Student: The target is an ACT domain-containing protein from Steroidobacteraceae: MQVGNAAALRLKAVVEADPGALVRVLQFFQARNLIPRSVASERLGDEYLQIQIELDPTELADDGFRIVVSKINELPIVLAAVACD

The starting nanobody, numbered sequentially along its chain, is: QVQLQESGGGLVQAGDSLRLSCAASGRTISSYHMGWFRQAPGKEREFVAASADFTFLADSVKGRFTISRNNAKNTVYLQMNSLKPEDTAVYYCVALERRGGGSPVSGDRERYWGQGTQVTVSS

The predicted pose of the binder on its target:
């Protein structure tokens, strides 16, 4: 069977660029006992970070991904979080 | 602290346009990242648009919705064109304090929500 062919669940979050911002987003996953498949962070201009996160769908209950995206949007530091592709 | 009041919602037909307004009081909107979220019945609240030093839109509304602000009127707008039944939701204005807005450093910033305005799009 092909390794890595399971569809990943991807989300994108935009936060203000701050030394602690990435850590706070990662703490969200720590609190939920989720280990992201991947995490990528890049600057958007001078003031923002874009953080892309891939999750393994086998580690989430039904509707679990939609709930994760909704809950990330509730974090005070997060401007926006959306599901991708 | 800032207080937000949305207006401009209503019942419209698919293909119509609406403009939502979010009037802010207590603080100037120039101190905040402003945005719009929406929530359909039985669904989670979802991001629609944000206005900061640049504009960020959800993929589902890109090309149809535009966010703007008028600092003199302390008001943020959401222009919604080519409305679809799936745009039916309560629309909430949101304000997130900018780094230089008098709040402590990262993680201590407050997020403020309006009361919401209903948009219903019939086919």
């Amino acid at each position: 069977m092909q390794v890595g062919n399971a569809a990943a669940l991807r989300l994108k979050a935009v936060v203000e660029a701050d030394p602690g911002a990435l850590v706070r987003v990662l703490q969200f996953f720590q609190a939920r006992n989720l280990i992201p498949r991947s995490v990528a962070s890049e600057r958007l201009g001078d003031e923002y970070l874009q953080i892309q996160i891939e999750l393994d769908p086998t580690e989430l209950a039904d509707d679990g991904f939609r709930i994760v995206v909704s809950k990330i949007n509730e974090l005070p530091i997060v401007l926006a979080a959306v599901a991708c592709d | 602290q800032v207080q937000l009041q949305e207006s401009g919602g209503g019942l419209v037909q698919a293909g119509d346009s609406l403009r939502l307004s979010c009037a802010a009081s207590g603080r100037t909107i120039s101190s905040y990242h402003m945005g719009w979220f929406r929530q359909a019945p039985g669904k989670e609240r979802e991001f629609v648009a944000a206005s900061a030093d640049f504009t960020f839109l959800a993929d589902s509304v890109k090309g149809r919705f535009t966010i703007s602000r008028n600092n003199a009127k302390n008001t943020v707008y959401l222009q919604m064109n080519s409305l679809k039944p799936e745009d039916t939701a309560v629309y909430y204005c949101v304000a997130l304090e900018r780094r230089g807005g008098g709040s402590p450093v990262s993680g201590d910033r407050e997020r403020y929500w309006g009361q919401g305005t209903q948009v219903t799009v019939s086919s």

Tutor: All structures and binding outcomes here are computed predictions, and none has been measured.

Student: The first variant is V105N, in the binder's CDR3, where the valine only grazes the target's D18. Does it leave binding intact?

Tutor: Yes, predicted binding is essentially untouched. N105 finds no lasting partner, though the binder's R45 gains a backbone hydrogen bond to the target's S70. The valine probably contributes little, and the starting design remains the baseline.

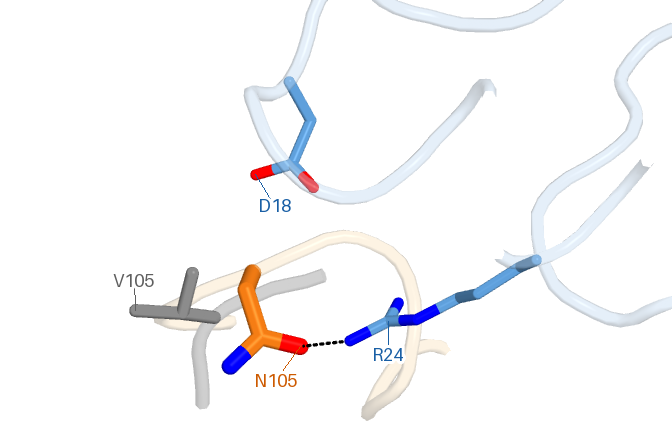
V105N beside the target's D18 and R24, with the old side chain in gray, the new one in orange and target residues in blue. Only one of the repeated predictions is pictured each time, with dashes for its possible hydrogen bonds; the discussion ignores those that don't recur across predictions.

Student: Next come F56I and S106P together. In CDR2, F56 rests on the target's K12, V14 and A80, while S106 in CDR3 brushes its R24. Is the interaction likely to be reinforced?

Tutor: Yes, likely reinforced, and both mutations enter the baseline. I56 sits against the target's V14, L79 and A80, while P106 still just brushes R24. The binder's R45 gains the backbone bond to S70, and its H33 loses a hydrogen bond to the target's Y48. A compact, branched side chain may suit those hydrophobic strand residues, but this variant cannot separate the two mutations.

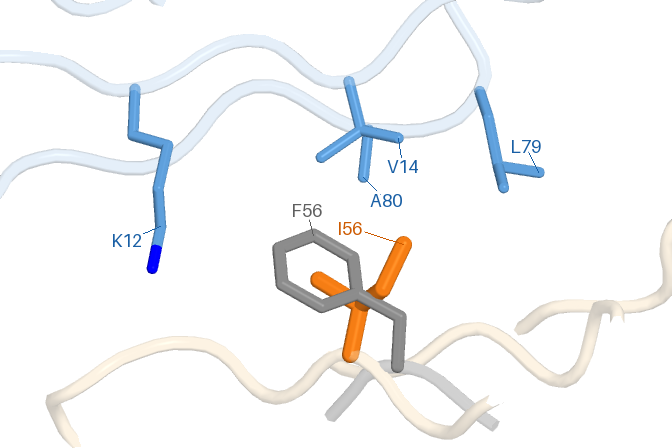
F56I with the target's K12, V14, L79 and A80.

Student: That proline has only a glancing contact with the target's R24. Does P106Q raise, lower or preserve binding?

Tutor: It preserves it, in the prediction. Glutamine skims the target's D18 and R24 without engaging either firmly, which may be why its polar group adds nothing. The baseline keeps P106.

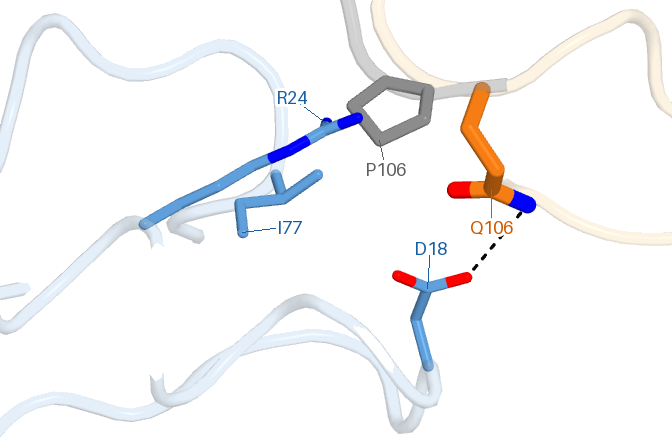
P106Q with the target's D18, R24 and I77.

Student: G102, also in CDR3, has no stable contact with the target. Does G102H leave binding intact?

Tutor: Yes, expected binding hardly moves. Histidine finds no steady partner either, so this part of the loop seems to lie outside the interface. The baseline is unchanged.

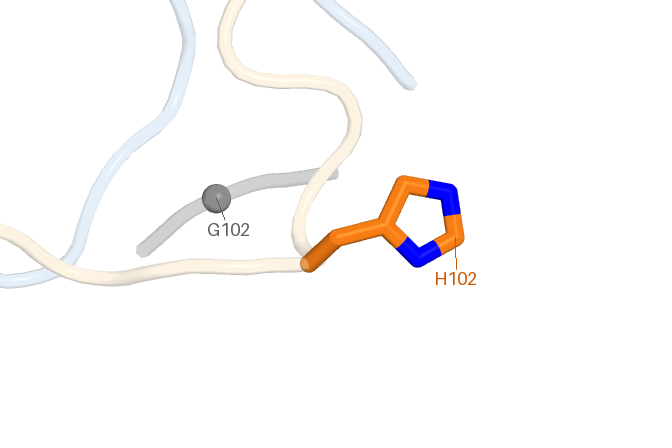
G102H, with the old binder laid onto the new pose and no target residue close enough to draw.

Student: Back at P106 and its light touch on the target's R24, is P106V likely to reinforce the interaction?

Tutor: No, it is likely left as is, and so is the baseline. Valine makes the same faint contact, while the binder's framework E44 stops resting on the target's S70. Proline, glutamine and valine all fare alike, suggesting that this position asks little of its side chain.

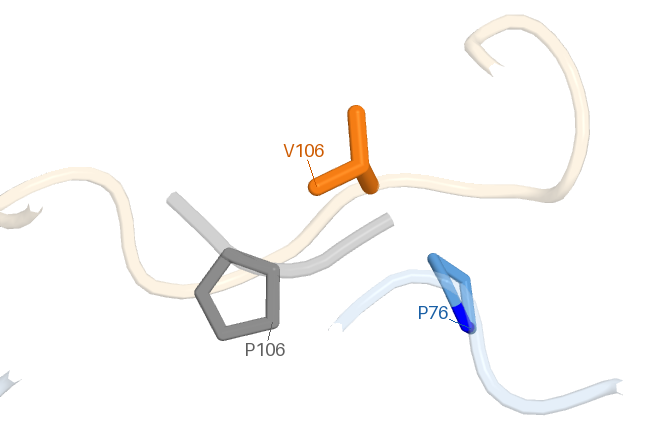
P106V with the target's P76, the old binder laid onto the new pose.

Student: In CDR2, D53 lies against the target's Y48, close to the like-charged E47, and F54 packs against its L44 and Y48. Do D53I and F54Y together raise, lower or preserve binding?

Tutor: They lower predicted binding sharply, and neither is kept. The variant has no reliable docked arrangement, so I cannot describe new contacts. Losing a polar group at 53 or adding a hydroxyl at 54 could be responsible, or both.

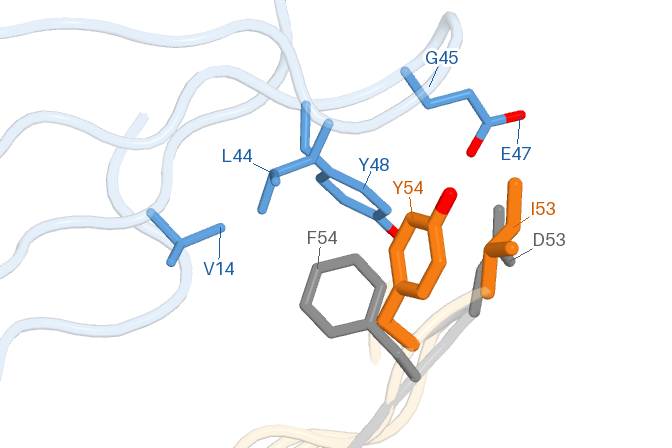
D53I and F54Y with the target's V14, L44, G45, E47 and Y48.

Student: What about D53N alone, at that same aspartate beside the target's E47 and Y48? Does it leave binding intact?

Tutor: No, it is predicted to impair binding, and the binder's placement becomes uncertain. Asparagine keeps roughly the same shape and removes the apparent repulsion, so the carboxylate itself may matter, perhaps to the loop's conformation. The baseline's contacts do not explain the loss. D53 stays.

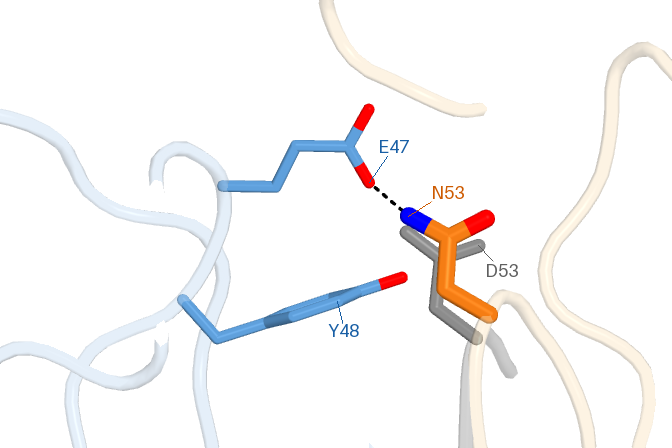
D53N with the target's E47 and Y48.

Student: R109 in CDR3 forms a salt bridge with the target's E16. Is R109H likely to reinforce the interaction?

Tutor: No, it is likely left as is. Histidine hydrogen-bonds to E16 instead, and the binder's R99 settles against the target's D18. A polar partner for E16 may be enough here, even without a full charge. The baseline retains R109.

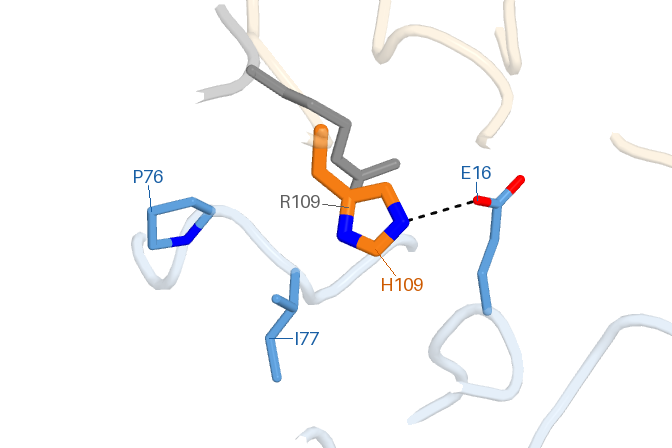
R109H with the target's E16, P76 and I77.

Student: R99, in the same loop, makes a backbone hydrogen bond to the target's E16. Does R99W raise, lower or preserve binding?

Tutor: Computed binding is preserved. Tryptophan keeps that bond and leans on the target's D18 and P19, while the binder's D59 is no longer close to the target's like-charged D85. A backbone bond can survive a change of side chain, which may explain the tolerance. The baseline stands.

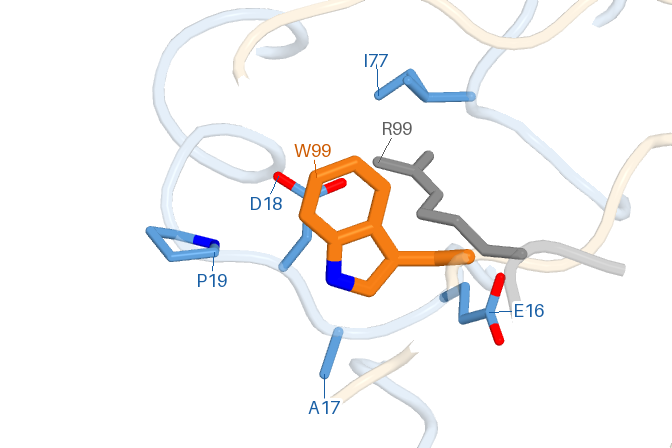
R99W with the target's E16, A17, D18, P19 and I77.

Student: D53L replaces the aspartate that lies on the target's Y48 near E47. Does that leave binding intact?

Tutor: No, it severely impairs predicted binding, leaving no trustworthy pose, and D53 stays. Asparagine brings a plain loss and leucine a large one, so I infer that this position favors polarity and especially the negative charge, despite the neighboring acid.

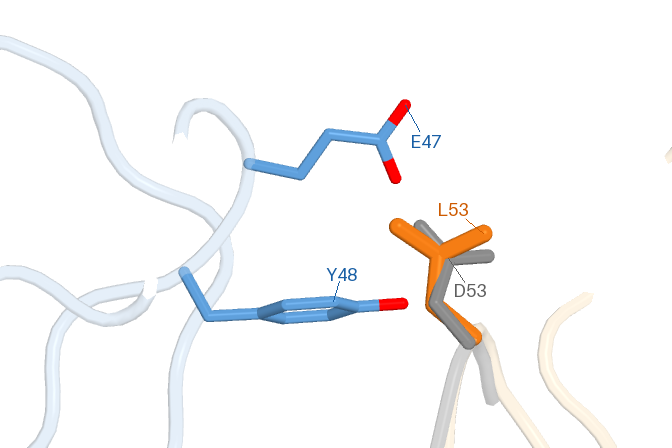
D53L with the target's E47 and Y48.

Student: Returning to R99 and its backbone bond to the target's E16, is R99K likely to reinforce the interaction?

Tutor: No, it is likely left as is. Lysine keeps the bond, rests against E16, hydrogen-bonds to the backbone of the target's A17 and forms a salt bridge with its D18. These additions bring no clear gain, possibly because water competes for such polar partners. The baseline keeps R99.

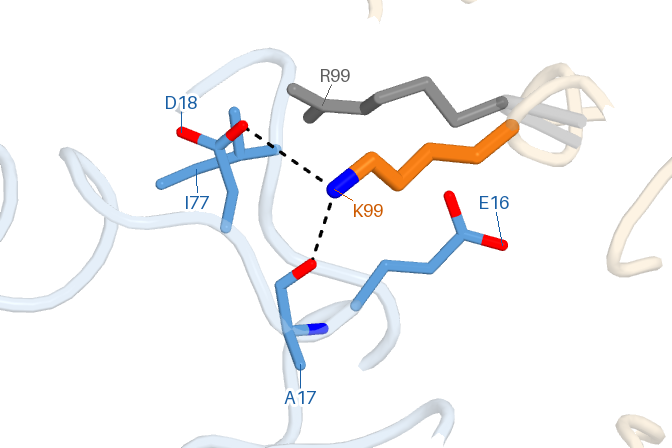
R99K with the target's E16, A17, D18 and I77.

Student: P104 in CDR3 makes no persistent contact with the target. Does P104G raise, lower or preserve binding?

Tutor: It is expected to preserve it. Glycine makes no persistent contact either, and the proline's stiffness seems dispensable in this stretch. The baseline does not change.

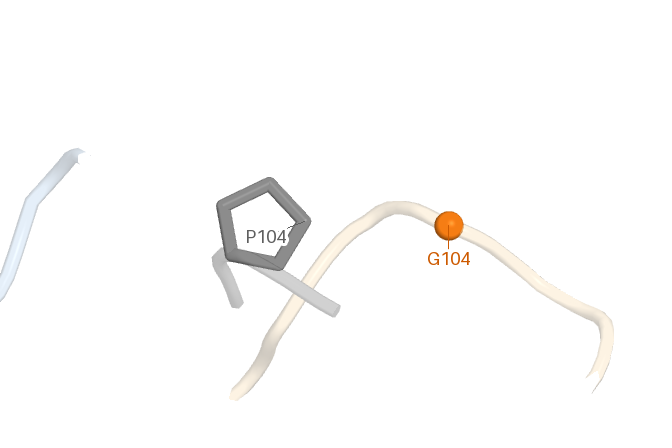
P104G, with the old binder laid onto the new pose and no target residue near enough to show.

Student: H33 in CDR1 hydrogen-bonds to the target's E16 and packs against E16, Y48 and L79. Does H33T leave binding intact?

Tutor: No, predicted binding falls steeply, and no convincing complex emerges. Threonine can form hydrogen bonds, but it is probably too short to fill the space the ring occupies among those residues. H33 is retained.

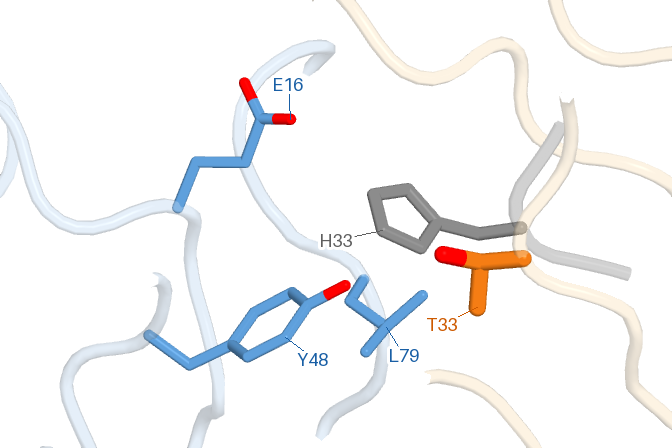
H33T with the target's E16, Y48 and L79.

Student: F54 lies against the target's L44 and Y48. Is F54L likely to reinforce the interaction?

Tutor: No, it is likely undermined, and badly, with no dependable pose. Leucine is hydrophobic too, so the site probably needs the broad, flat face of the aromatic ring. The baseline keeps F54.

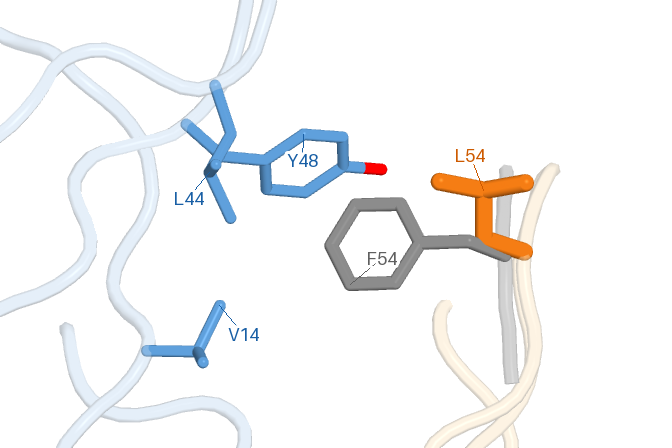
F54L with the target's V14, L44 and Y48, the variant laid onto the earlier design's pose.

Student: Now I56Y and R109Y together. I56 touches the target's V14, L79 and A80, and R109 pairs with its E16. Do they raise, lower or preserve binding?

Tutor: They greatly lower it in the prediction, and neither is carried forward. The binder cannot be placed with confidence. Tyrosine might crowd the hydrophobic patch at 56, or serve E16 less well than arginine or histidine at 109, but neither mutation can be singled out.

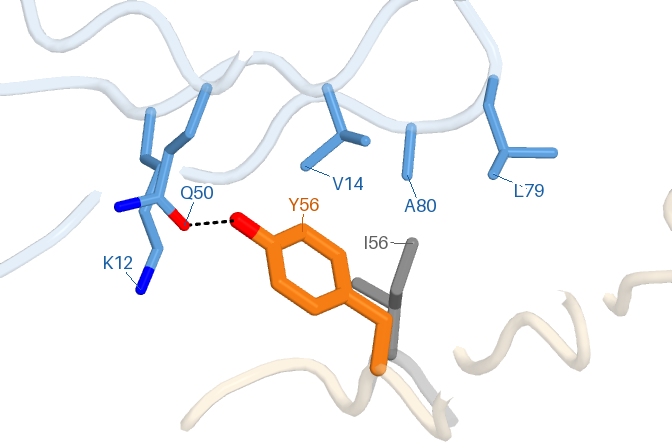
I56Y with the target's K12, V14, Q50, L79 and A80.

Student: L96 in CDR3 makes only slight contact with the target's P76, V78 and L79. Does L96K leave binding intact?

Tutor: Yes, and it improves predicted binding, so K96 joins the baseline. Lysine hydrogen-bonds to the backbone of P76 and lies along the target's I77 and L79. The binder's H33 also trades its hydrogen bond to E16 for one to Y48. Lysine probably suits this spot because its carbon chain can pack while its amine reaches a backbone carbonyl.

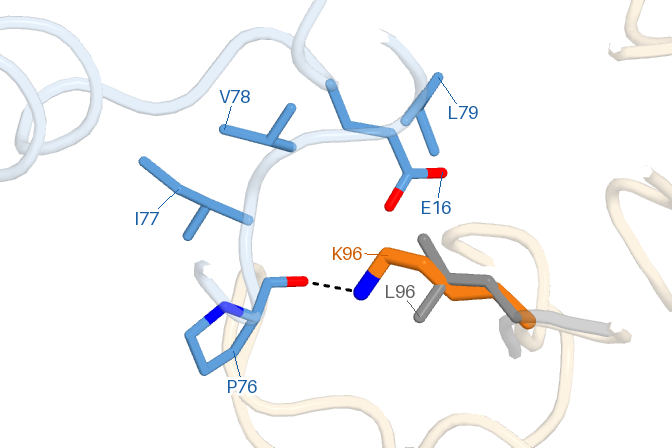
L96K with the target's E16, P76, I77, V78 and L79.

Student: D59 in CDR2 sits near the target's D85, another negative charge. Is D59R likely to reinforce the interaction?

Tutor: Yes, likely reinforced, and R59 enters the baseline. Arginine forms a salt bridge with D85, hydrogen-bonds to the backbone of the target's C84 and rests on its A83. Turning repulsion into attraction, with enough reach for these other contacts, plausibly explains the gain.

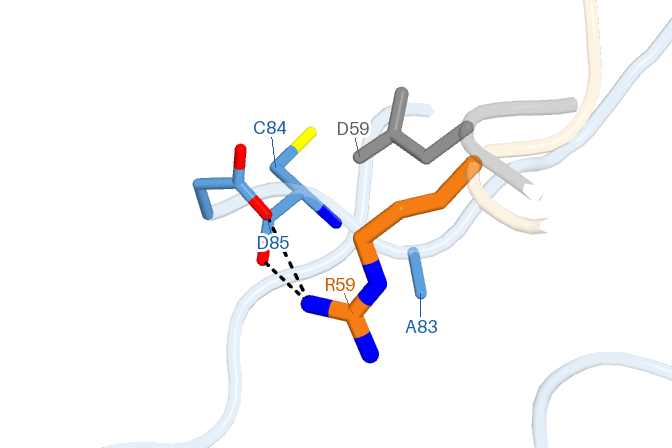
D59R with the target's A83, C84 and D85.

Student: With that arginine engaging the target's A83, C84 and D85, does R59Y raise, lower or preserve binding?

Tutor: It lowers computed binding by a large margin. Tyrosine merely brushes A83 and D85, and both the salt bridge and the backbone bond disappear. Bulk without an acidic group is apparently not enough, and the positive charge seems to matter. R59 stays.

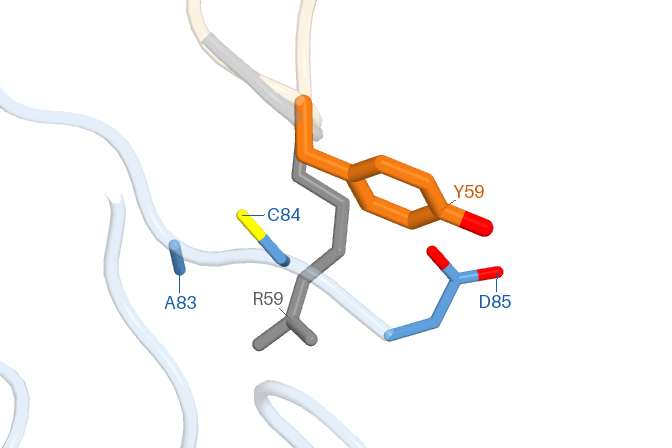
R59Y with the target's A83, C84 and D85.

Student: A52 in CDR2 touches the target's Y48. Does A52L leave binding intact?

Tutor: Yes, and it is predicted to improve it, so L52 is kept. Leucine reaches both Y48 and the target's L79, probably filling space that alanine leaves open. The binder's D53 gains hydrogen bonds to Y48, one involving the backbone. Meanwhile its H33 loses the bond to Y48, K96 comes off L79, and R99 loses a bond to the backbone of the target's A17, so the gain may reflect a wider adjustment.

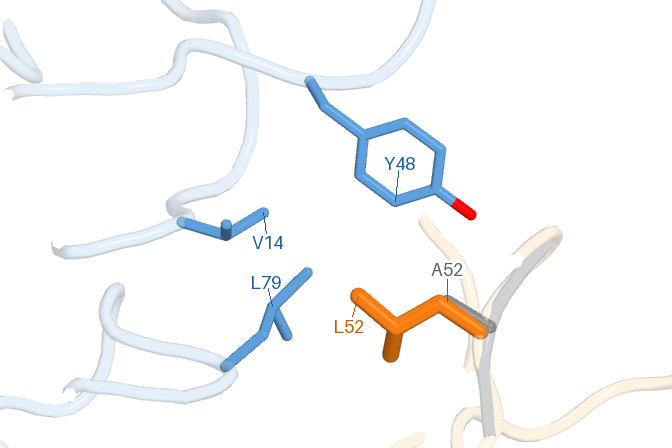
A52L with the target's V14, Y48 and L79.

Student: Which design is best overall?

Tutor: This last baseline, carrying A52L, F56I, D59R, L96K and S106P. Its modelled interface is confident, and its predicted binding is far better than the start's.

Its sequence is: QVQLQESGGGLVQAGDSLRLSCAASGRTISSYHMGWFRQAPGKEREFVAASLDFTILARSVKGRFTISRNNAKNTVYLQMNSLKPEDTAVYYCVAKERRGGGSPVPGDRERYWGQGTQVTVSS

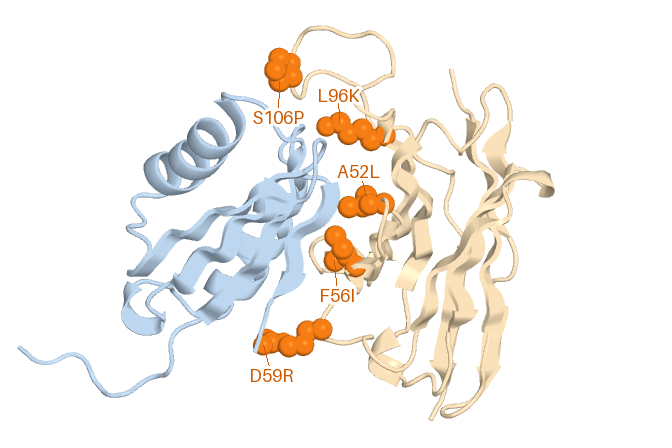
The whole final complex, with the target in pale blue, the binder in pale orange and side chains that differ from the start as orange spheres.

Student: What does this target want from a binder?

Tutor: The predictions favor close packing on its strands. That means the binder's H33 and a leucine at 52 against the target's Y48 and L79, and phenylalanine at 54 against L44 and Y48. Isoleucine at 56 suits the target's V14, A80 and V82, though its benefit appears only alongside S106P. Aspartate is favored at 53, where it hydrogen-bonds to Y48.

Around that core, they favor long, positive side chains: arginine at 59 for the target's D85, and lysine at 96 for the backbone of P76 and, in the final model, a salt bridge with E16. The binder's R98, R99 and R109 pair with the target's E47, D18 and E16 respectively, although 99 and 109 tolerate some substitution. The binder's F37, F47 and R111 also meet the target around N73, but no variant tests them.

The predictions argue against shrinking the binder's H33 or F54, neutralizing D53, placing aspartate or tyrosine at 59, and putting tyrosines at 56 and 109 together. The single mutations at 102, 104, 105 and 106, which have little or no contact with the target, offer no predicted gain.